# An antibody Fv against a bacterial DUF2007 domain-containing protein

The Fv covers a largely helical face of this bacterial DUF2007 domain-containing protein. A helix near the N-terminus lies beside the C-terminal helix, and together with nearby loops they present hydrophobic side chains bordered by acidic ones.

Target sequence: MDKYVEVFAASDITFAYLMKASLENAGIPVQITNENLQGAYCLDGMVPGVLVPENHVEQAKQIIKEIQHSSEIEQE

Starting Fv: VH: QVQLVQSGAEVKKPGASVKVSCKASGYTFTNYVIHWVRQAPGQGLEWVGWIIIKFNVTFYAQKFRGRVTMTRDTSISTAYMELSRLRSDDTAVYYCARSRFSFYSSENYFDPWGRGTLVTVSS VL: QAVLTQPPSVSGAPGQRVTISCTGSSSNIGATNNVHWYQQLPGTAPKLLIYEVNKRASGVPDRFSGSKSGTSASLAITGLQAEDEADYYCQSEDYSLHEYVFGGGTQLTVL

Predicted starting complex, target first:
Amino acid sequence: MDKYVEVFAASDITFAYLMKASLENAGIPVQITNENLQGAYCLDGMVPGVLVPENHVEQAKQIIKEIQHSSEIEQE
Amino acid sequence: QVQLVQSGAEVKKPGASVKVSCKASGYTFTNYVIHWVRQAPGQGLEWVGWIIIKFNVTFYAQKFRGRVTMTRDTSISTAYMELSRLRSDDTAVYYCARSRFSFYSSENYFDPWGRGTLVTVSS
Amino acid sequence: QAVLTQPPSVSGAPGQRVTISCTGSSSNIGATNNVHWYQQLPGTAPKLLIYEVNKRASGVPDRFSGSKSGTSASLAITGLQAEDEADYYCQSEDYSLHEYVFGGGTQLTVL
């Protein structure tokens, strides 16, 4: 089943594409909200969401958590 | 003092490639994003793409995909932009600029900028 | 064809107030407070002027101010001085293009 589930809501487009690249390097397929439909589902105040197939959700969440922790430590 | 020092002007023929460098100093290079922005003579600013230095992750504006490659060498705090299959309308000043990133707040403004590298493409 | 629309030029006399508009859409200025302004003096690189709509960069006088409403942003300059003669660019994220976008630039002339 190829249902995509949102695992991350980016604070800006840079973080959305950081997460996409990182998840794809781990072999996880990724979609970004509105990536393939210019303007069709864009709502005011909507930041890009990072979506993965349902069967990859737990792995994706762990990778995202590791990236967030690494980024937080270096920015302090 | 935080600064970005860029390589010197280049003159190229159509079909060639150019690689521009951007050396960072005065800050922790790996904690930031480097953007590339170009400005054709008498024209406005055009965003080319970014590289997140720590993760070596790149993203390019659709207009440049397939022709641009952004890299970095963290051992010398230097970012690079390479543009291939040059044509006359690639003549521009190419700037590097720094932004930071934070999961707590978006801080994606560009500060500082390099002084720019003029790339002239002429036949 | 800049994604964000700015007037090509504005002018004012010393001491006057001018504003520079930056018109975008719901996919950029309307969706984010990451709206920034850069000043480019003749022959120089752009310099950060205003960030996150209305915050002044270090060393920028308080006669520069920014705002946004809906899908448009505005830069205001009061007490206009000869040294303010420059090009001004607005910048935003765009969530439909997934890119950073600039306005076409506004040439400010001080008469």

Binder residues carry H: or L: for the heavy or light chain, and target residues have no prefix. Numbering is sequential along each chain. Each variant is made from the template, the best design so far. All structures, and all judgments of whether a mutation helps, hurts or leaves binding alone, are computed rather than measured.

## The light-chain loops

The first mutation is L:H98F, in CDR-L3, where the histidine hydrogen-bonds to Y17 and lies against Y17 and E35. Binding after L:H98F is predicted to be stronger, and this variant becomes the template. The phenylalanine settles against I13 and I32, so hydrophobic burial probably more than repays the lost hydrogen bond.

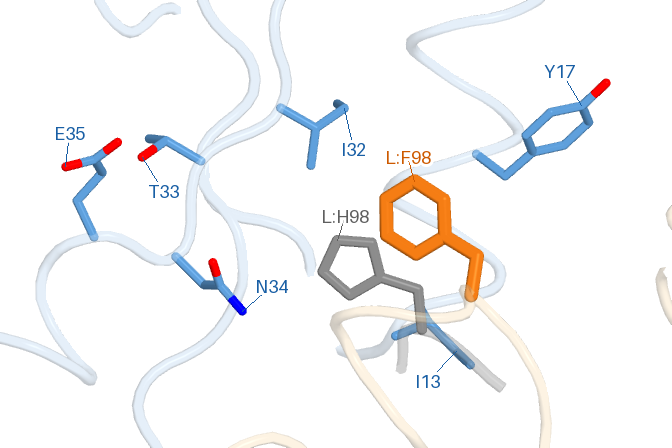
L:H98F near I13, Y17, I32 and E35, with the old side chain gray, the new one orange and target residues blue. Throughout, dashed lines are the polar contacts of just the one model drawn; some don't hold up in repeat predictions, and the text doesn't count them.

Next door, L:E99L replaces a glutamate that only grazes I13. The predicted outcome is a large loss of binding. The variant cannot be placed reliably on the target. So marginal a contact does not explain this, though the glutamate may support the shape of its loop.

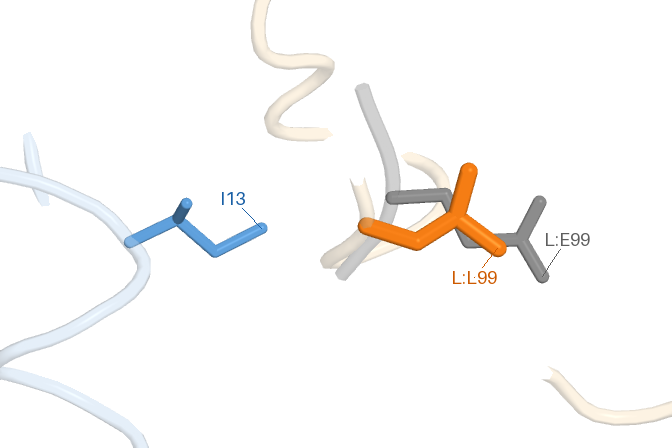
L:E99L beside target I13.

L:A31L + L:E93L changes a CDR-L1 alanine resting on L37 and a CDR-L3 glutamate that touches D12 and I13. The glutamate hydrogen-bonds to the I13 backbone while sitting near the like charge of D12. With both leucines, computed binding comes out far weaker than for the template. No dependable model of the complex emerges. Crowding near L37 or loss of the hydrogen bond could be responsible.

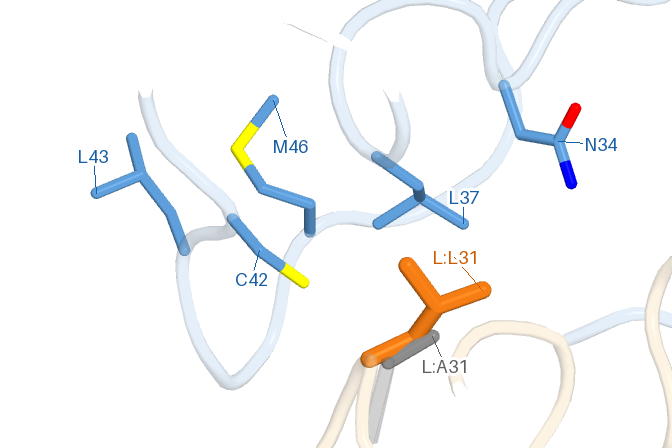
L:A31L near N34, L37 and M46, with the variant laid onto the earlier design's pose.

## The C-terminal helix

H:Y104S shortens a CDR-H3 tyrosine that leans on E72 and hydrogen-bonds to it. Against the template, the variant roughly ties on predicted affinity and is not carried forward. Serine makes no lasting contact, which suggests that the interaction with E72 contributes little.

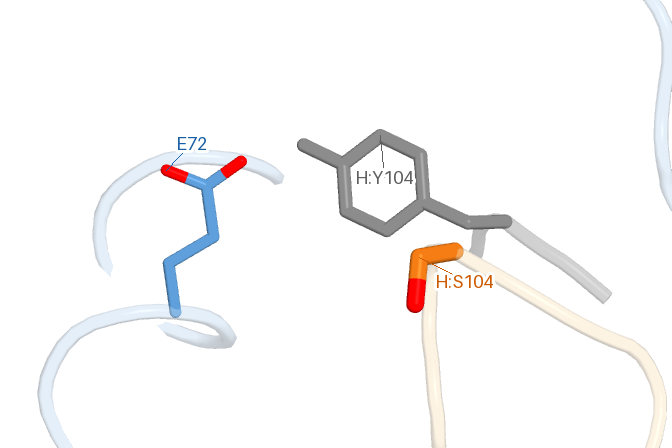
H:Y104S beside target E72.

In H:K54Q + H:S106N, the original CDR-H2 lysine lies along S71 and E74 and hydrogen-bonds to the S71 backbone, while the CDR-H3 serine touches S11. Following these mutations, the Fv is expected to bind less tightly. Glutamine hydrogen-bonds to S70 and still touches E74, but asparagine only brushes S11, and the H:S102 backbone loses its bond to S11. Either removing a positive charge near E74 or disturbing the fit at S11 could account for the loss.

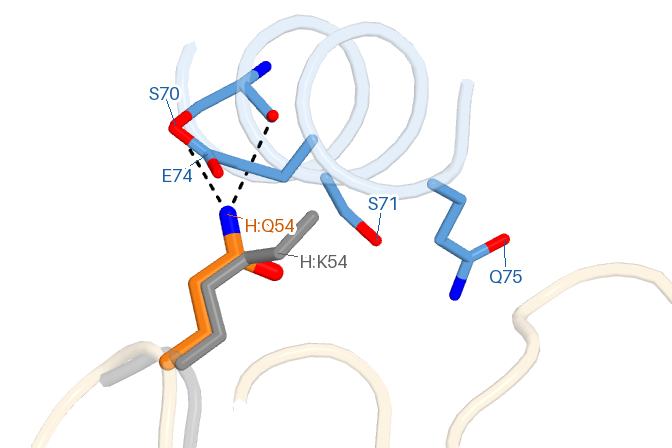
H:K54Q among S70, S71, E74 and Q75.

## The loop at S11 and D12

H:N108R + L:E93Q approaches D12 from both chains. The CDR-H3 asparagine touches it, and the glutamate holds a negative charge beside it while bonding to the I13 backbone. Modelled binding after this pair is stronger, and both mutations enter the template. Arginine forms a salt bridge with D12 and a hydrogen bond to S11, while glutamine hydrogen-bonds to D12. Replacing repulsion with attraction is the likely benefit, although the mutations' shares cannot be separated.

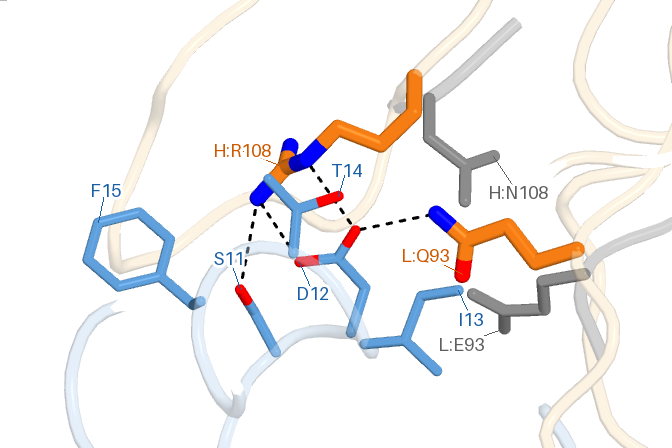
H:N108R + L:E93Q around S11, D12, I13 and F15.

H:S106D puts an acid in place of the serine touching S11. The computed outcome is a loss of binding. Aspartate scarcely contacts S11, just as asparagine did, so this position may suit a small side chain. A negative charge near D12 could add to the penalty.

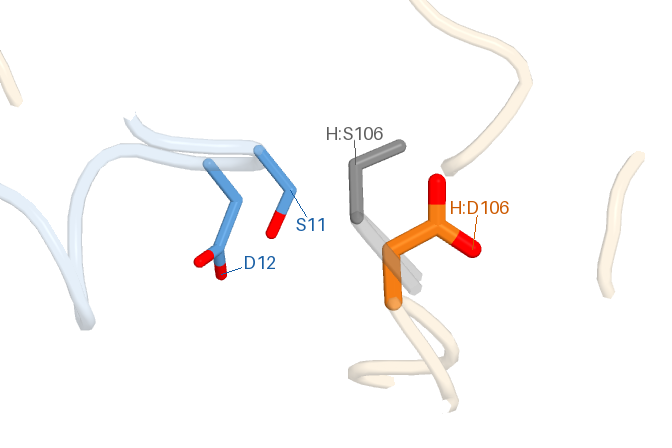
H:S106D beside S11 and D12.

## The stretch from D12 to Y17

L:F98H restores histidine where phenylalanine now contacts I13, A16, Y17 and I32. With this reversal, predicted binding comes out far weaker than for the template. Histidine hydrogen-bonds to Y17 and E35, but the Fv shifts on the target. H:I52 leaves T14, and the bonds from H:R108 to S11 and from the H:F101 backbone to Q75 disappear. In this background, phenylalanine seems to help seat the heavy chain as well.

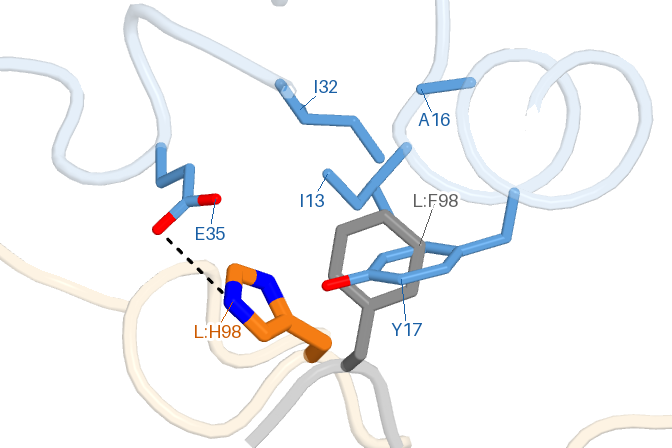
L:F98H among I13, A16, Y17, I32 and E35.

H:F59W + L:N33G enlarges a CDR-H2 ring resting on Y17 and removes a CDR-L1 side chain that just reaches D44. Against the template, the variant loses heavily on predicted affinity. Its placement is too uncertain to read contacts from. Tryptophan might crowd Y17, or glycine might loosen CDR-L1.

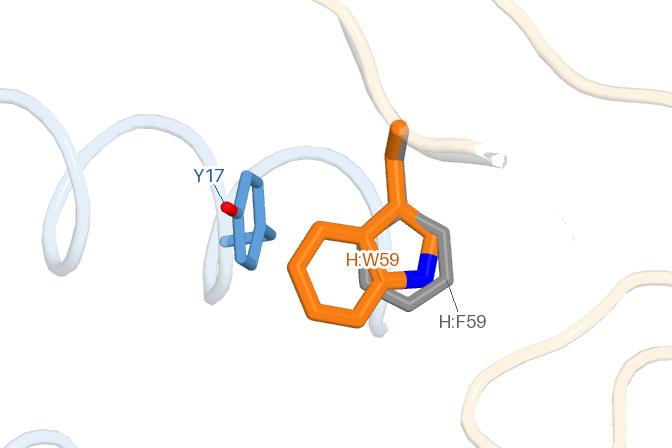
H:F59W beside Y17, with the variant laid onto the earlier design's pose.

H:Y32N + L:Q93L replaces a CDR-H1 tyrosine that skims E76 and the glutamine that touches I13 and hydrogen-bonds to D12. Following this pair, the Fv is expected to bind much less tightly. Asparagine finds no steady partner, leucine keeps only I13, and H:R108 loses its bond to S11. Both variants with leucine at L:93 fare badly, suggesting that D12 prefers a polar neighbor, but each carries a second mutation.

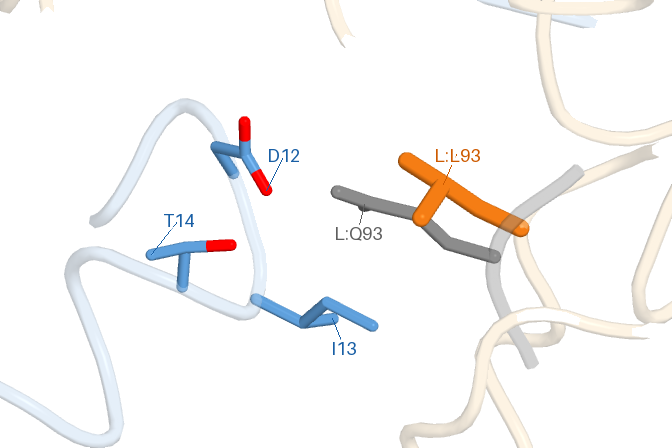
L:Q93L beside D12, I13 and T14.

H:S99K + L:F98H changes a CDR-H3 serine with no stable target contact and again replaces the phenylalanine lying against I13, A16, Y17 and I32. Binding after the pair is predicted to be stronger, making this the template. Lysine forms a salt bridge with D12 and a hydrogen bond to T14, while histidine bonds to Y17 and touches I32. Since L:F98H alone does badly on the same template, the lysine probably drives the gain, either outweighing the histidine's cost or helping it fit.

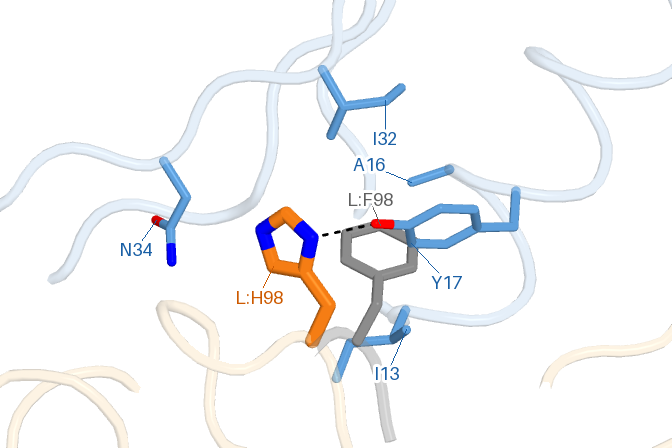
L:F98H among I13, A16, Y17, I32 and N34.

## The heavy-chain loops across the helices

H:F55M exchanges a CDR-H2 ring that spans L18 and I67, linking the helices. The predicted outcome is a large loss of binding. Methionine keeps L18 but misses I67. Hydrophobicity alone is apparently insufficient here, and the broad, rigid ring probably fills the space better than a flexible chain.

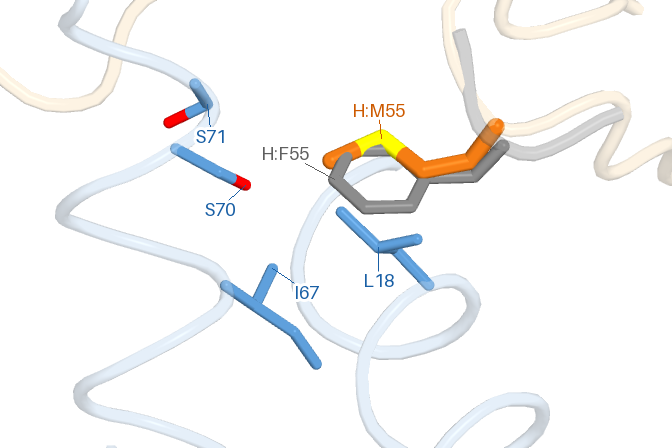
H:F55M near L18, I67, S70 and S71.

H:F103P alters the CDR-H3 phenylalanine nestled among F8, F15, M19, I67, Q68 and S71. With proline, modelled binding comes out far weaker than for the template. Only its F15 contact survives, and H:R108 comes away from F15. Proline likely leaves this pocket unfilled and may also distort the loop.

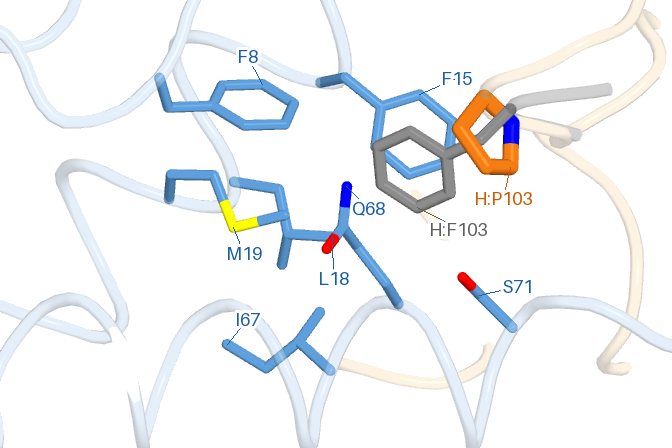
H:F103P among F8, F15, M19, I67, Q68 and S71.

H:F103P + H:Y104S replaces that same ring together with the tyrosine resting on E72. Against the template, this variant loses by a wide margin on computed affinity. Proline again reaches only F15, and serine has no stable contact. Given the single mutations, the proline is probably enough to explain the result.

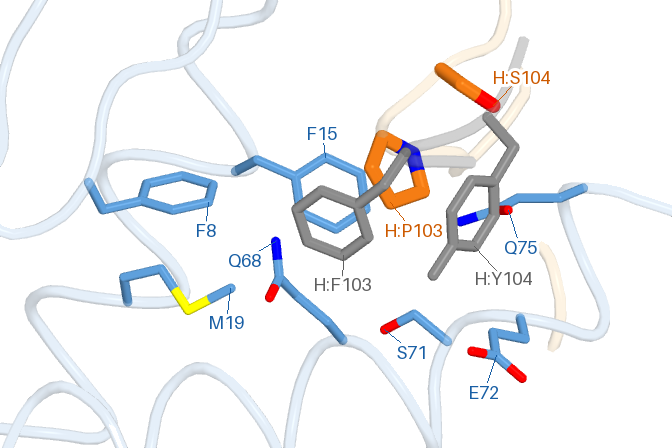
H:F103P + H:Y104S near F8, F15, M19 and E72.

H:I52A trims a CDR-H2 isoleucine that sits against T14. Following this mutation, the Fv is expected to bind much less tightly. Alanine makes no steady contact, and new hydrogen bonds elsewhere, including H:S102 to Q75, do not compensate. The shorter side chain presumably leaves a gap over the helix.

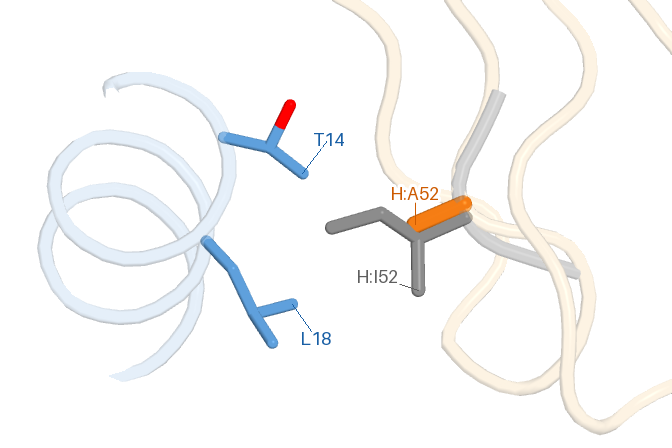
H:I52A beside T14 and L18.

H:W50H puts a smaller, more polar ring in place of the CDR-H2 tryptophan covering T14 and Y17. Predicted binding after H:W50H is far weaker. There is no trustworthy bound arrangement to inspect, but the broad indole may be needed both to cover the helix and to brace neighboring binder residues.

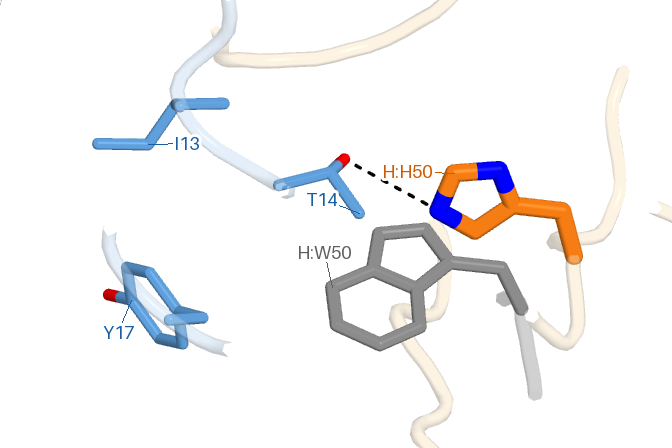
H:W50H near I13, T14 and Y17.

H:F59G removes the phenylalanine side chain that also rests on Y17. The predicted outcome is a gain in binding, and the glycine joins the template. It has no lasting target contact, and L:Y95 loses a hydrogen bond to the S11 backbone, so the contacts do not explain the gain. Relief of crowding is possible and would fit the poor showing of the variant containing H:F59W.

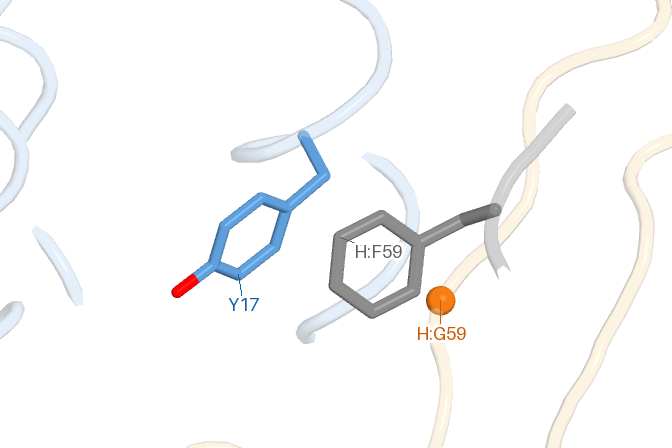
H:F59G beside target Y17.

H:F103W + H:R108E enlarges the ring in the pocket around F15 and M19 and reverses the charge of the arginine that pairs with D12 and bonds to S11. With these mutations, computed binding comes out weaker than for the template. Tryptophan retains much of the pocket, adding L18 and a hydrogen bond to S71 but losing I67. Glutamate faces the like charge of D12, and L:Q93 lets go of D12. Repulsion seems the likelier cause, though neither mutation is tested alone.

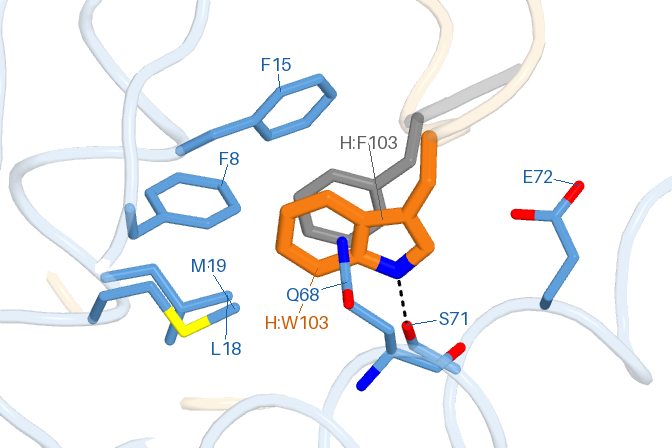
H:F103W among F8, F15, L18, M19, Q68 and S71.

## The whole interface

The best design is the H:F59G variant, which differs from the start by H:F59G + H:S99K + H:N108R + L:E93Q, with L:98 back to histidine. It is predicted to bind far better than the starting Fv, and its interface is modelled with confidence.

Final Fv: VH: QVQLVQSGAEVKKPGASVKVSCKASGYTFTNYVIHWVRQAPGQGLEWVGWIIIKFNVTGYAQKFRGRVTMTRDTSISTAYMELSRLRSDDTAVYYCARKRFSFYSSERYFDPWGRGTLVTVSS VL: QAVLTQPPSVSGAPGQRVTISCTGSSSNIGATNNVHWYQQLPGTAPKLLIYEVNKRASGVPDRFSGSKSGTSASLAITGLQAEDEADYYCQSQDYSLHEYVFGGGTQLTVL

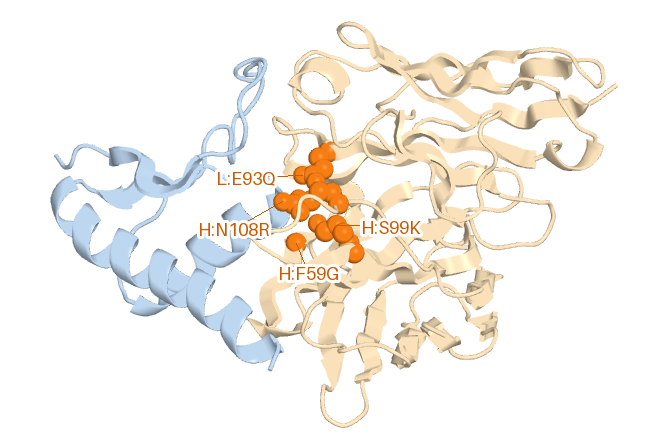
The final complex, with the target pale blue, the binder pale orange and side chains that differ from the start as orange spheres.

The predictions favor positive charges and hydrogen-bond donors around D12, supplied here by H:K99, H:R108 and L:Q93. Variants with acids nearby, at L:93, H:106 or H:108, compare poorly, as do those with leucine at L:93. Serine is the best of the residues tried at H:106.

Across the helices, they favor large, well-fitted hydrophobic side chains: H:W50 over T14 and Y17, H:I52 on T14, H:F55 between L18 and I67, and H:F103 in the pocket lined by F8, F15 and M19. Shrinking any of these is predicted to be very costly. Other aromatic contacts look dispensable, since H:104 tolerates serine and H:59 does better as glycine.

At L:98, the predictions prefer phenylalanine in direct comparisons, and histidine returns in an improved design only alongside H:K99. They also favor keeping L:E99 over leucine, even though it hardly meets the target.